The target was the Stage 0 sporulation protein A homolog from Clostridia.

Target sequence: MKALIVEDEEYSAIELKYLLKKVDKNIKVIGIINSGQKALNIVKKLNPDVVFLDIKLNDLNGLEIAKSLLSLDEGIKIIFTTAYDEYAVKAFELNALDYVLKPFSEERLKKTIEKIKRNNEVETAGLGKKFEEVKKLPVKSDSKLIFIDIDEIIYIEAEGRNSIIKTANGIYKSLYSLKDIEERLKNNCFFRVHKSYIINLKKIREIIPWFNNTYLIKLSGCEGIEIPVSKNKANELKSILNI

Starting minibinder sequence: QRELFREAIELLRQNPEYRAKAERGERVIETLLRLGTSGSRELARDFREQFYQALAEEAEEFIEQEQ

In silico complex, binder last:
């Protein structure tokens, strides 16, 4: 597996190269590039399988470099590296394979390498497509970024311009607005029951008749909360559920 | 007129099913407000409005049935 490192801080690049080799001896770091413009110019010649790309480069923004790299070769796997956790949402919008915070650790990079290998196995074994797609939603939790399996989500609620995601394992803040999350989840089993609430349809445990053909919904994993549904939304929900 | 409407609400509240629904509605509102997010407060506000509207409509139907 051929890896390209794009990093303008020399000690970080050396550390990353060292840790990558330690985690998996079959990883060949075929270059260390210290500018985004050089990376764009040389990627076709080096033909890397994966690019470890610093978001904050002296010459260009790494997020913009990633867009350009993917335009040149959609098969390139992008792993962002950064000291900053605020870019994880944009990294997912660009379909980055992983987002790794500095300082690097052997344990964290081992997980990244496992992701790369799993992704490669799906591509070589299937019809050129992944036979299983793991869908995750990035959230900021304390001082770190976490990726929530969509199937763990119970409901999502508005919080100012952002949102809060309730799961069986806890409550997480998301950088996405409720509208952005709704769009991201549109091909999944989620439904906007109210301007401030999205529910996971797979988590509906009870639909309780209420006054004037409205409903209360109980969700698995938060039985203490009942979510009211207006008449118009109740009709839409019944249509979706074929009931 | 107004006395008749009050009397209808009082009679409806003596019905166990009506009282159970009203108490549940109040618990739903209270639980949402306790969550304390902008989303839960907005949902609680909209539901409270809907809830009081529904109570009024049931009282009107009761009055119409009484001729």
């Amino acid at each position: 597996m051929k890896a390209l490192i794009v990093e303008d801080e020399e000690y970080s690049a050396i550390e990353l190269k060292y840790l990558l080799k330690k985690v998996d001896k079959n990883i060949k770091v075929i270059g260390i590039i210290n500018s985004g413009q050089k990376a764009l110019n040389i990627v076709k010649k080096l033909n890397p399988d994966v690019v470890f790309l610093d978001i904050k480069l002296n010459d260009l923004n790494g997020l913009e470099i990633a867009k350009s790299l993917l335009s040149l070769d959609e098969g390139i796997k992008i792993i962002f590296t950064t000291a900053y956790d605020e870019y994880a949402v944009k990294a997912f919008e660009l379909n980055a394979l992983d987002y790794v915070l500095k300082p690097f650790s052997e344990e964290r990079l081992k997980k990244t390498i496992e992701k790369i290998k799993r992704n490669n196995e799906v591509e070589t074994a299937g019809l050129g497509k992944k036979f299983e797609e793991v869908k995750k939603l990035p959230v900021k939790s304390d001082s770190k970024l976490i990726f929530i399996d969509i199937d763990e989500i119970i409901y999502i609620e508005a919080e100012g311009r952002n949102s809060i995601i309730k799961t069986a394992n806890g409550i997480y803040k998301s950088l996405y607005s409720l509208k952005d999350i709704e769009e991201r989840l549109k091909n999944n089993c989620f439904f906007r029951v109210h301007k401030s609430y999205i529910i996971n349809l797979k988590k509906i445990r009870e639909i309780i008749p209420w006054f004037n053909n409205t409903y209360l919904i109980k969700l698995s994993g938060c039985e203490g909360i009942e979510i009211p549904v207006s008449k118009n939304k109740a009709n839409e929900l019944k249509s979706i559920l074929n009931i | 007129q107004r006395e008749l409407f009050r009397e209808a609400i009082e009679l409806l509240r003596q019905n166990p099913e009506y009282r159970a629904k009203a108490e549940r509605g109040e618990r739903v509102i209270e639980t949402l407000l306790r969550l304390g997010t902008s989303g839960s407060r907005e949902l609680a506000r909209d539901f409270r409005e809907q809830f009081y509207q529904a109570l009024a409509e049931e009282a009107e139907e009761f009055i119409e049935q009484e001729q």

However plausible they seem, the structures and binding effects described here were computed, not measured.

The K21→D/T31→S/L43→E variant was dropped, as it was predicted to bind far worse than the starting design. In the binder, K21 had rested on the target's W210 and F211, T31 on its I225, and L43 among its H194, Y197 and P228. The variant could not be placed reliably on the target. Burying a carboxylate at position 43 among those rings was a likely cost, though the three changes could not be separated.

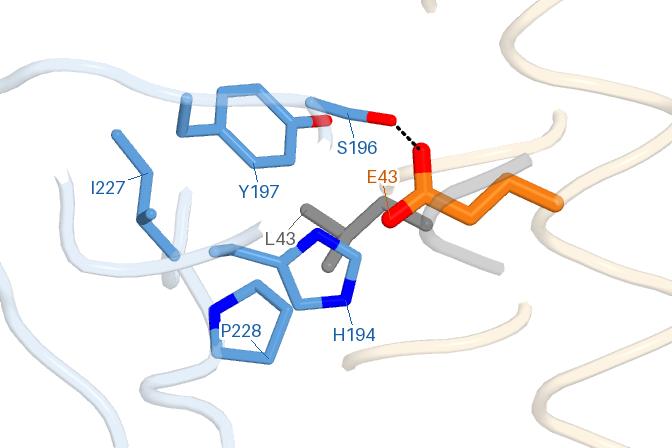
L43→E, with the old side chain in gray, the new in orange, and the target's H194, Y197, P228 and neighbors in blue. Here and below, any dashes link polar atoms that lie close in one sampled model; some don't hold up in repeat predictions, and the text doesn't count them.

With F47→E/E57→D, the binder's predicted affinity fell steeply. Its F47 had lain against the target's W210, L216 and P228, while E57 had hydrogen-bonded to the target's N212. No trustworthy complex emerged. Glutamate gives up favorable interactions with water on entering a hydrophobic site, which made it the likelier culprit.

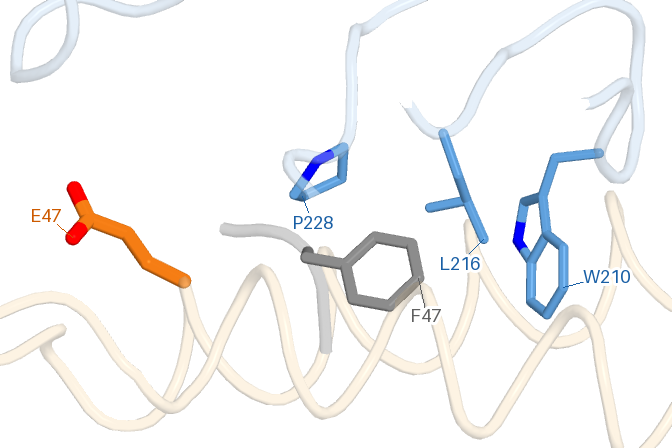
F47→E, overlaid on the earlier design's pose, beside the target's W210, L216 and P228.

Introduced into the starting binder, Y18→F/A22→V was an improvement for predicted binding. Position 18 shed its hydroxyl and kept its contact with the target's F211, and V22 reached the same ring, where alanine had made no lasting contact. Together they probably gave F211 a more complete nonpolar cover. This variant became the parent sequence, on which further changes were made.

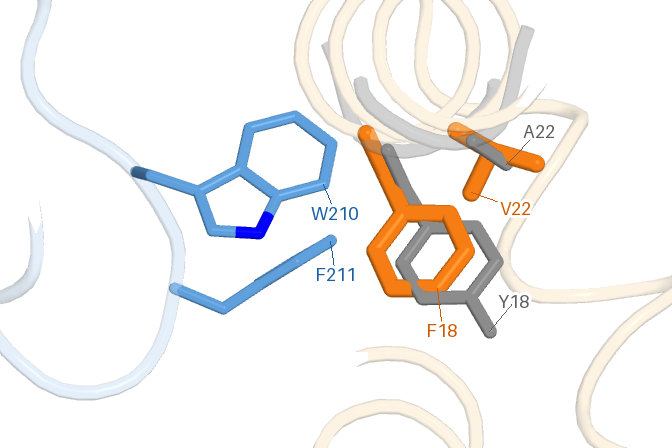
Y18→F/A22→V near the target's W210 and F211.

The L4→R/K21→P/E66→Q variant was set aside, with weaker binding predicted. Binder positions 4 and 66 had no steady target contact before or after, and P21 still touched the target's W210 and F211, so the contacts did not explain the loss. Proline lacks the backbone NH that a helix uses for hydrogen bonding, and it may have strained the binder's second helix.

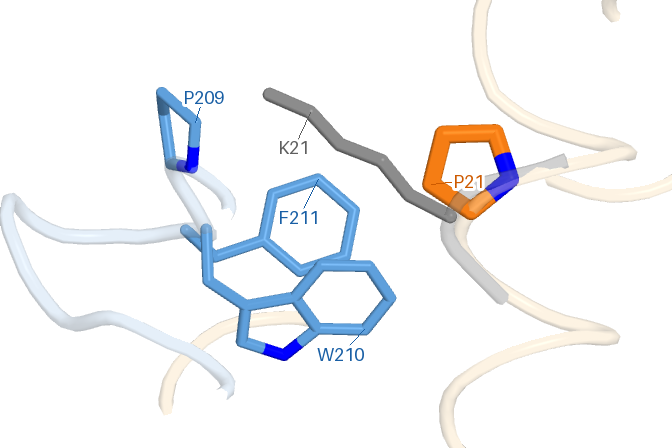
K21→P beside the target's P209, W210 and F211.

When the parent sequence took K21→P/E58→A, its computed affinity fell. P21 again met the target's W210 and F211, but the short A58 lost the contact that glutamate had made with F211. Even a charged side chain can cover a ring with its methylene groups, so this trimming may have added to any cost of proline.

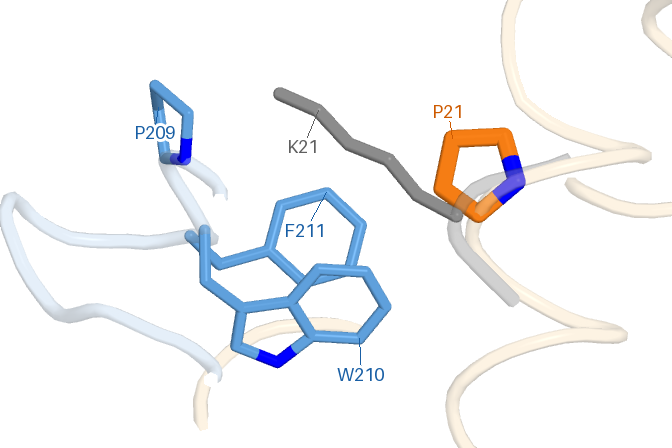
K21→P with the target's P209, W210 and F211.

Made in the same parent sequence, K21→P/E42→D was a setback for modelled binding. D42 preserved the hydrogen bond to the target's S196. P21 kept only the target's F211, losing W210, and the binder's F18 came away from F211. That pattern pointed more toward the proline than toward the shortened acid.

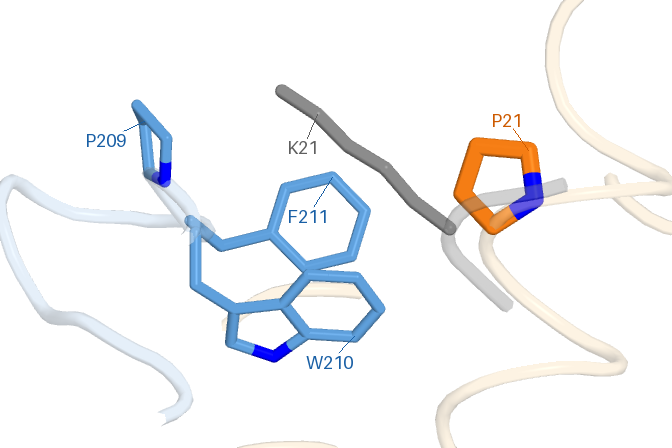
The target's P209, W210 and F211 around K21→P.

The A20→E/K21→P/T31→N variant was discarded, since it was expected to bind less well. Position 20 stayed off the interface, and P21 lost the target's W210. N31 exchanged threonine's contact with the target's I225 for a hydrogen bond to the backbone of its G224, while the binder's S38 lost its bonds to the target's E159 and G160. The recurring proline remained the simplest suspect.

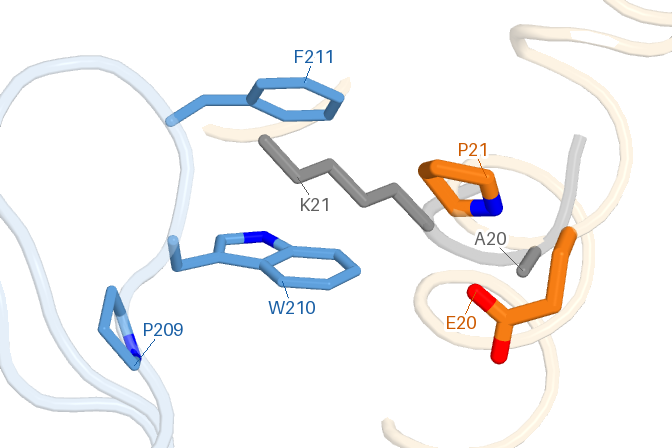
A20→E/K21→P near the target's P209, W210 and F211.

Modified by F47→W/A54→N, the binder lost a great deal of predicted affinity. Yet W47 retained the target's W210, L216 and P228 and added T214, and N54 stayed on the target's F211 while hydrogen-bonding to N212. Elsewhere, the binder's F51 lost the target's W210, and the binder's R24 shifted from the target's I208 and E226 toward W210. The larger indole may have crowded its neighbors; added contacts need not mean a better fit.

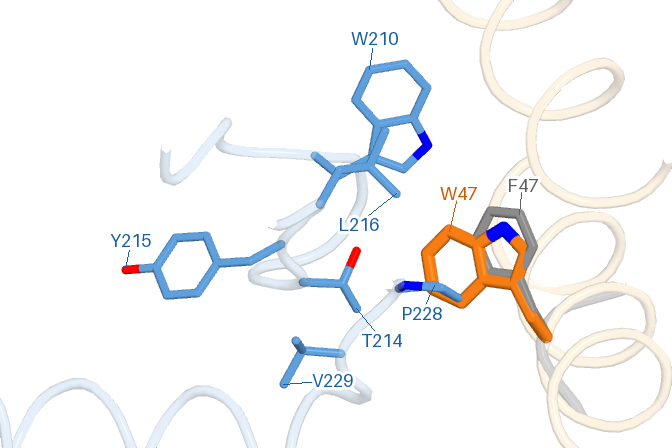
F47→W among target residues including W210, T214, L216 and P228.

Brought into the parent sequence, K21→M/G25→V/E57→D was a large setback for predicted binding. V25 pressed on the target's W210, which glycine had only grazed, but M21 lost that ring and kept only F211. D57 no longer bonded to the target's N212, and the binder's F18 left F211. Plausibly, valine took up needed space while aspartate was too short to reach.

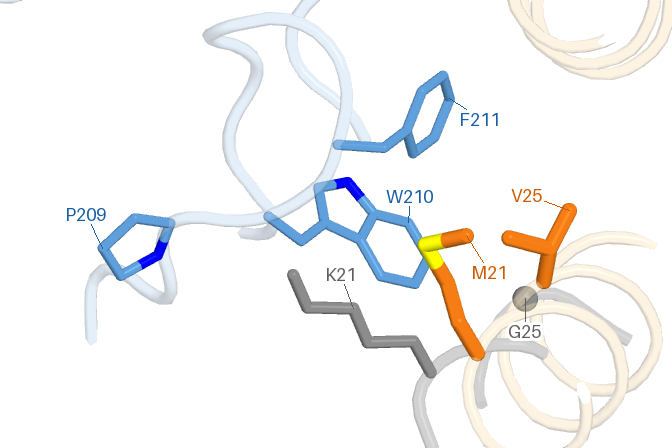
K21→M/G25→V beside the target's P209, W210 and F211.

The G39→N/L43→A/F51→W variant was rejected, with far poorer binding predicted and no dependable placement. In the parent sequence, G39 had formed a backbone-to-backbone hydrogen bond with the target's A158, a close approach that a side chain could obstruct. A43 probably left a gap against the target's H194, Y197 and P228, and W51 added bulk where phenylalanine had met the target's W210. Any of these could have contributed.

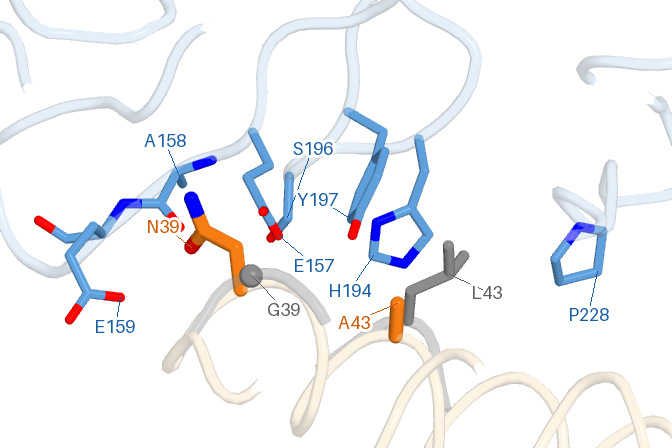
G39→N/L43→A, overlaid on the earlier design's pose, near target residues including A158, H194, Y197 and P228.

Through K21→E/S38→W, the binder's modelled affinity declined. E21 touched the target's F211 and made a backbone hydrogen bond with W210. W38 lay against the target's A158 and E159 but gave up serine's hydrogen bonds to E159 and G160, and the binder's E42 lost its bond to the target's S196. A bulky ring may have suited this polar patch poorly, although the charge reversal at 21 could also have mattered.

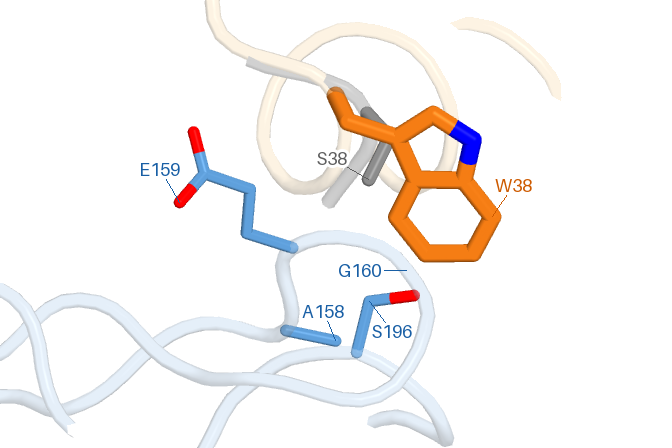
S38→W beside the target's A158, E159, G160 and S196.

Introduced together, K21→I/L43→F/D46→V was a severe setback for computed binding. I21 kept the target's W210 and F211, though the binder's F18 lost F211. F43 held leucine's partners and added the target's I227, whereas V46 scarcely reached the target's H194, to which aspartate had hydrogen-bonded. Losing that bond and forcing a ring into leucine's space were both reasonable explanations.

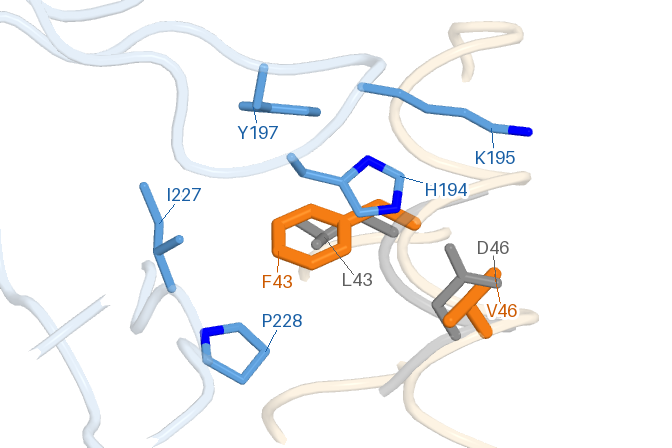
L43→F/D46→V with the target's H194, K195, Y197, I227 and P228.

The R24→N/T31→N/E42→D variant was a keeper, predicted to bind better. R24 had lain against the target's I208 and L216 and formed a salt bridge with its E226. N24 only brushed the first two, and the binder's R27 took over the bridge. N31 left the target's I225 and hardly touched G224, while D42 maintained the bond to the target's S196.

The binder's L32 and L43 also gained the target's I225 and I227, respectively, although its S38 lost hydrogen bonds. Shorter side chains may have let the leucines settle closer. T31→N and E42→D had each appeared in a losing variant containing K21→P, a reminder that a loss does not condemn every change involved. This variant became the parent sequence.

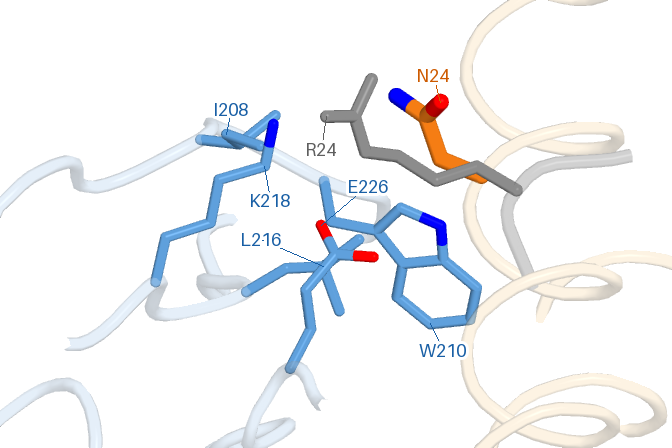
R24→N near the target's I208, W210, L216, K218 and E226.

With E10→R/K21→P/E49→A added to the new parent sequence, predicted affinity fell. Binder positions 10 and 49 had no lasting target contact in either form. P21 retained a backbone hydrogen bond to the target's W210 and contact with F211, but no longer lay against W210, suggesting that lysine's long chain had been useful there.

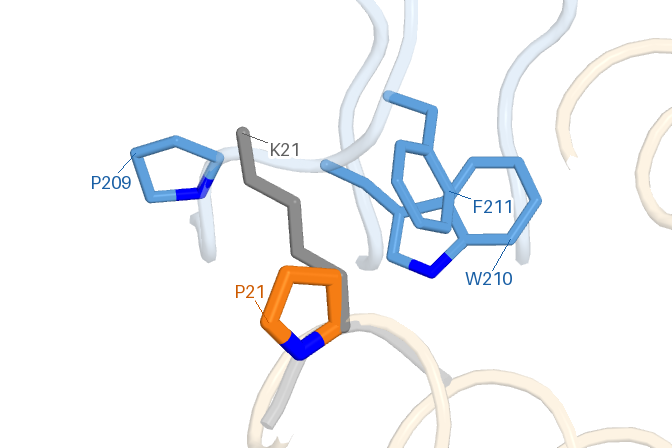
K21→P next to the target's P209, W210 and F211.

Placed in that same parent sequence, K21→P/L33→E/I63→E weakened expected binding. P21 again kept the backbone bond to the target's W210 without lying against it, and the binder's F51 lost the target's F211. The binder's R27 also came near the target's like-charged K218. Positions 33 and 63 stayed off the interface, so any effect of theirs was presumably indirect.

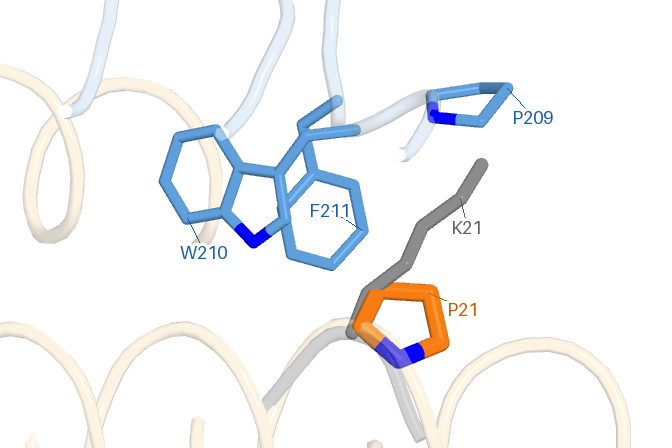
K21→P and the neighboring target residues P209, W210 and F211.

The V22→F/L32→V/L43→E variant was dropped, with much weaker binding predicted. V22 had touched the target's F211, L32 its I225 and P228, and L43 its H194, Y197, I227 and P228. As with the earlier variant carrying L43→E, no reliable complex was found. The repetition supported the inference that this site disfavored a buried acid, without clearing the other changes.

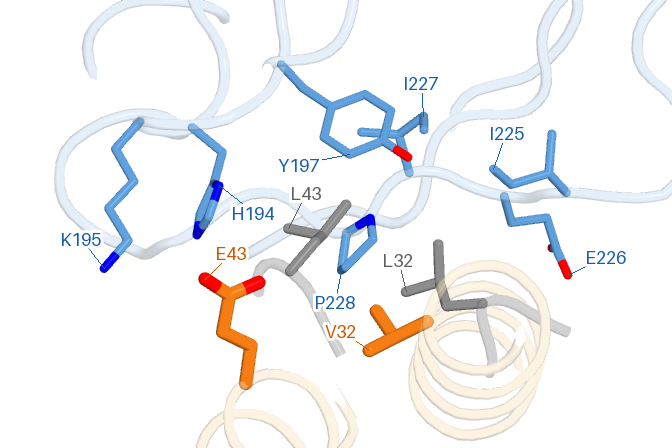
L32→V/L43→E, overlaid on the earlier design's pose, among target residues including H194, Y197, I225, I227 and P228.

The best design overall carried Y18→F/A22→V/R24→N/T31→N/E42→D. It was predicted to bind far better than the starting design, with a confidently modelled interface.

Final sequence: QRELFREAIELLRQNPEFRAKVENGERVIENLLRLGTSGSRDLARDFREQFYQALAEEAEEFIEQEQ

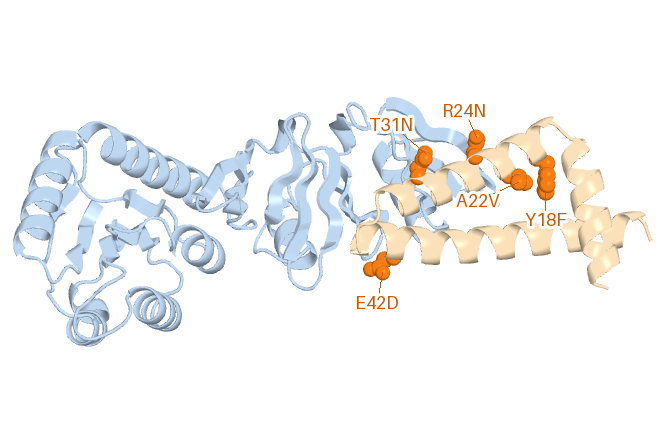
The whole final complex, with the target in pale blue, the binder in pale orange, and side chains differing from the start as orange spheres.

The predictions favored a binder that surrounded the target's W210 and F211 with nonpolar surface: aromatic rings at 18 and 51, aliphatic side chains at 22, 54 and 55, and the long stems of K21 and E58. Beside these, the binder's V28, L32, L43 and F47 covered the largely hydrophobic patch formed by the target's Y197, L216, I225, I227 and P228. Polar binder residues completed the interface, with R27 paired to the target's E226, T37 to its E157, D42 to its S196, D46 to its H194 and E57 to its N212.

The predictions disfavored variants with acids or larger rings at 43 and 47, added bulk at 25, 38 or 39, valine at 46, aspartate at 57, or any tested replacement of K21, most often proline. Because every change came with others, these preferences remained inferences, but together they favored snug nonpolar side chains on intact helices over sheer size.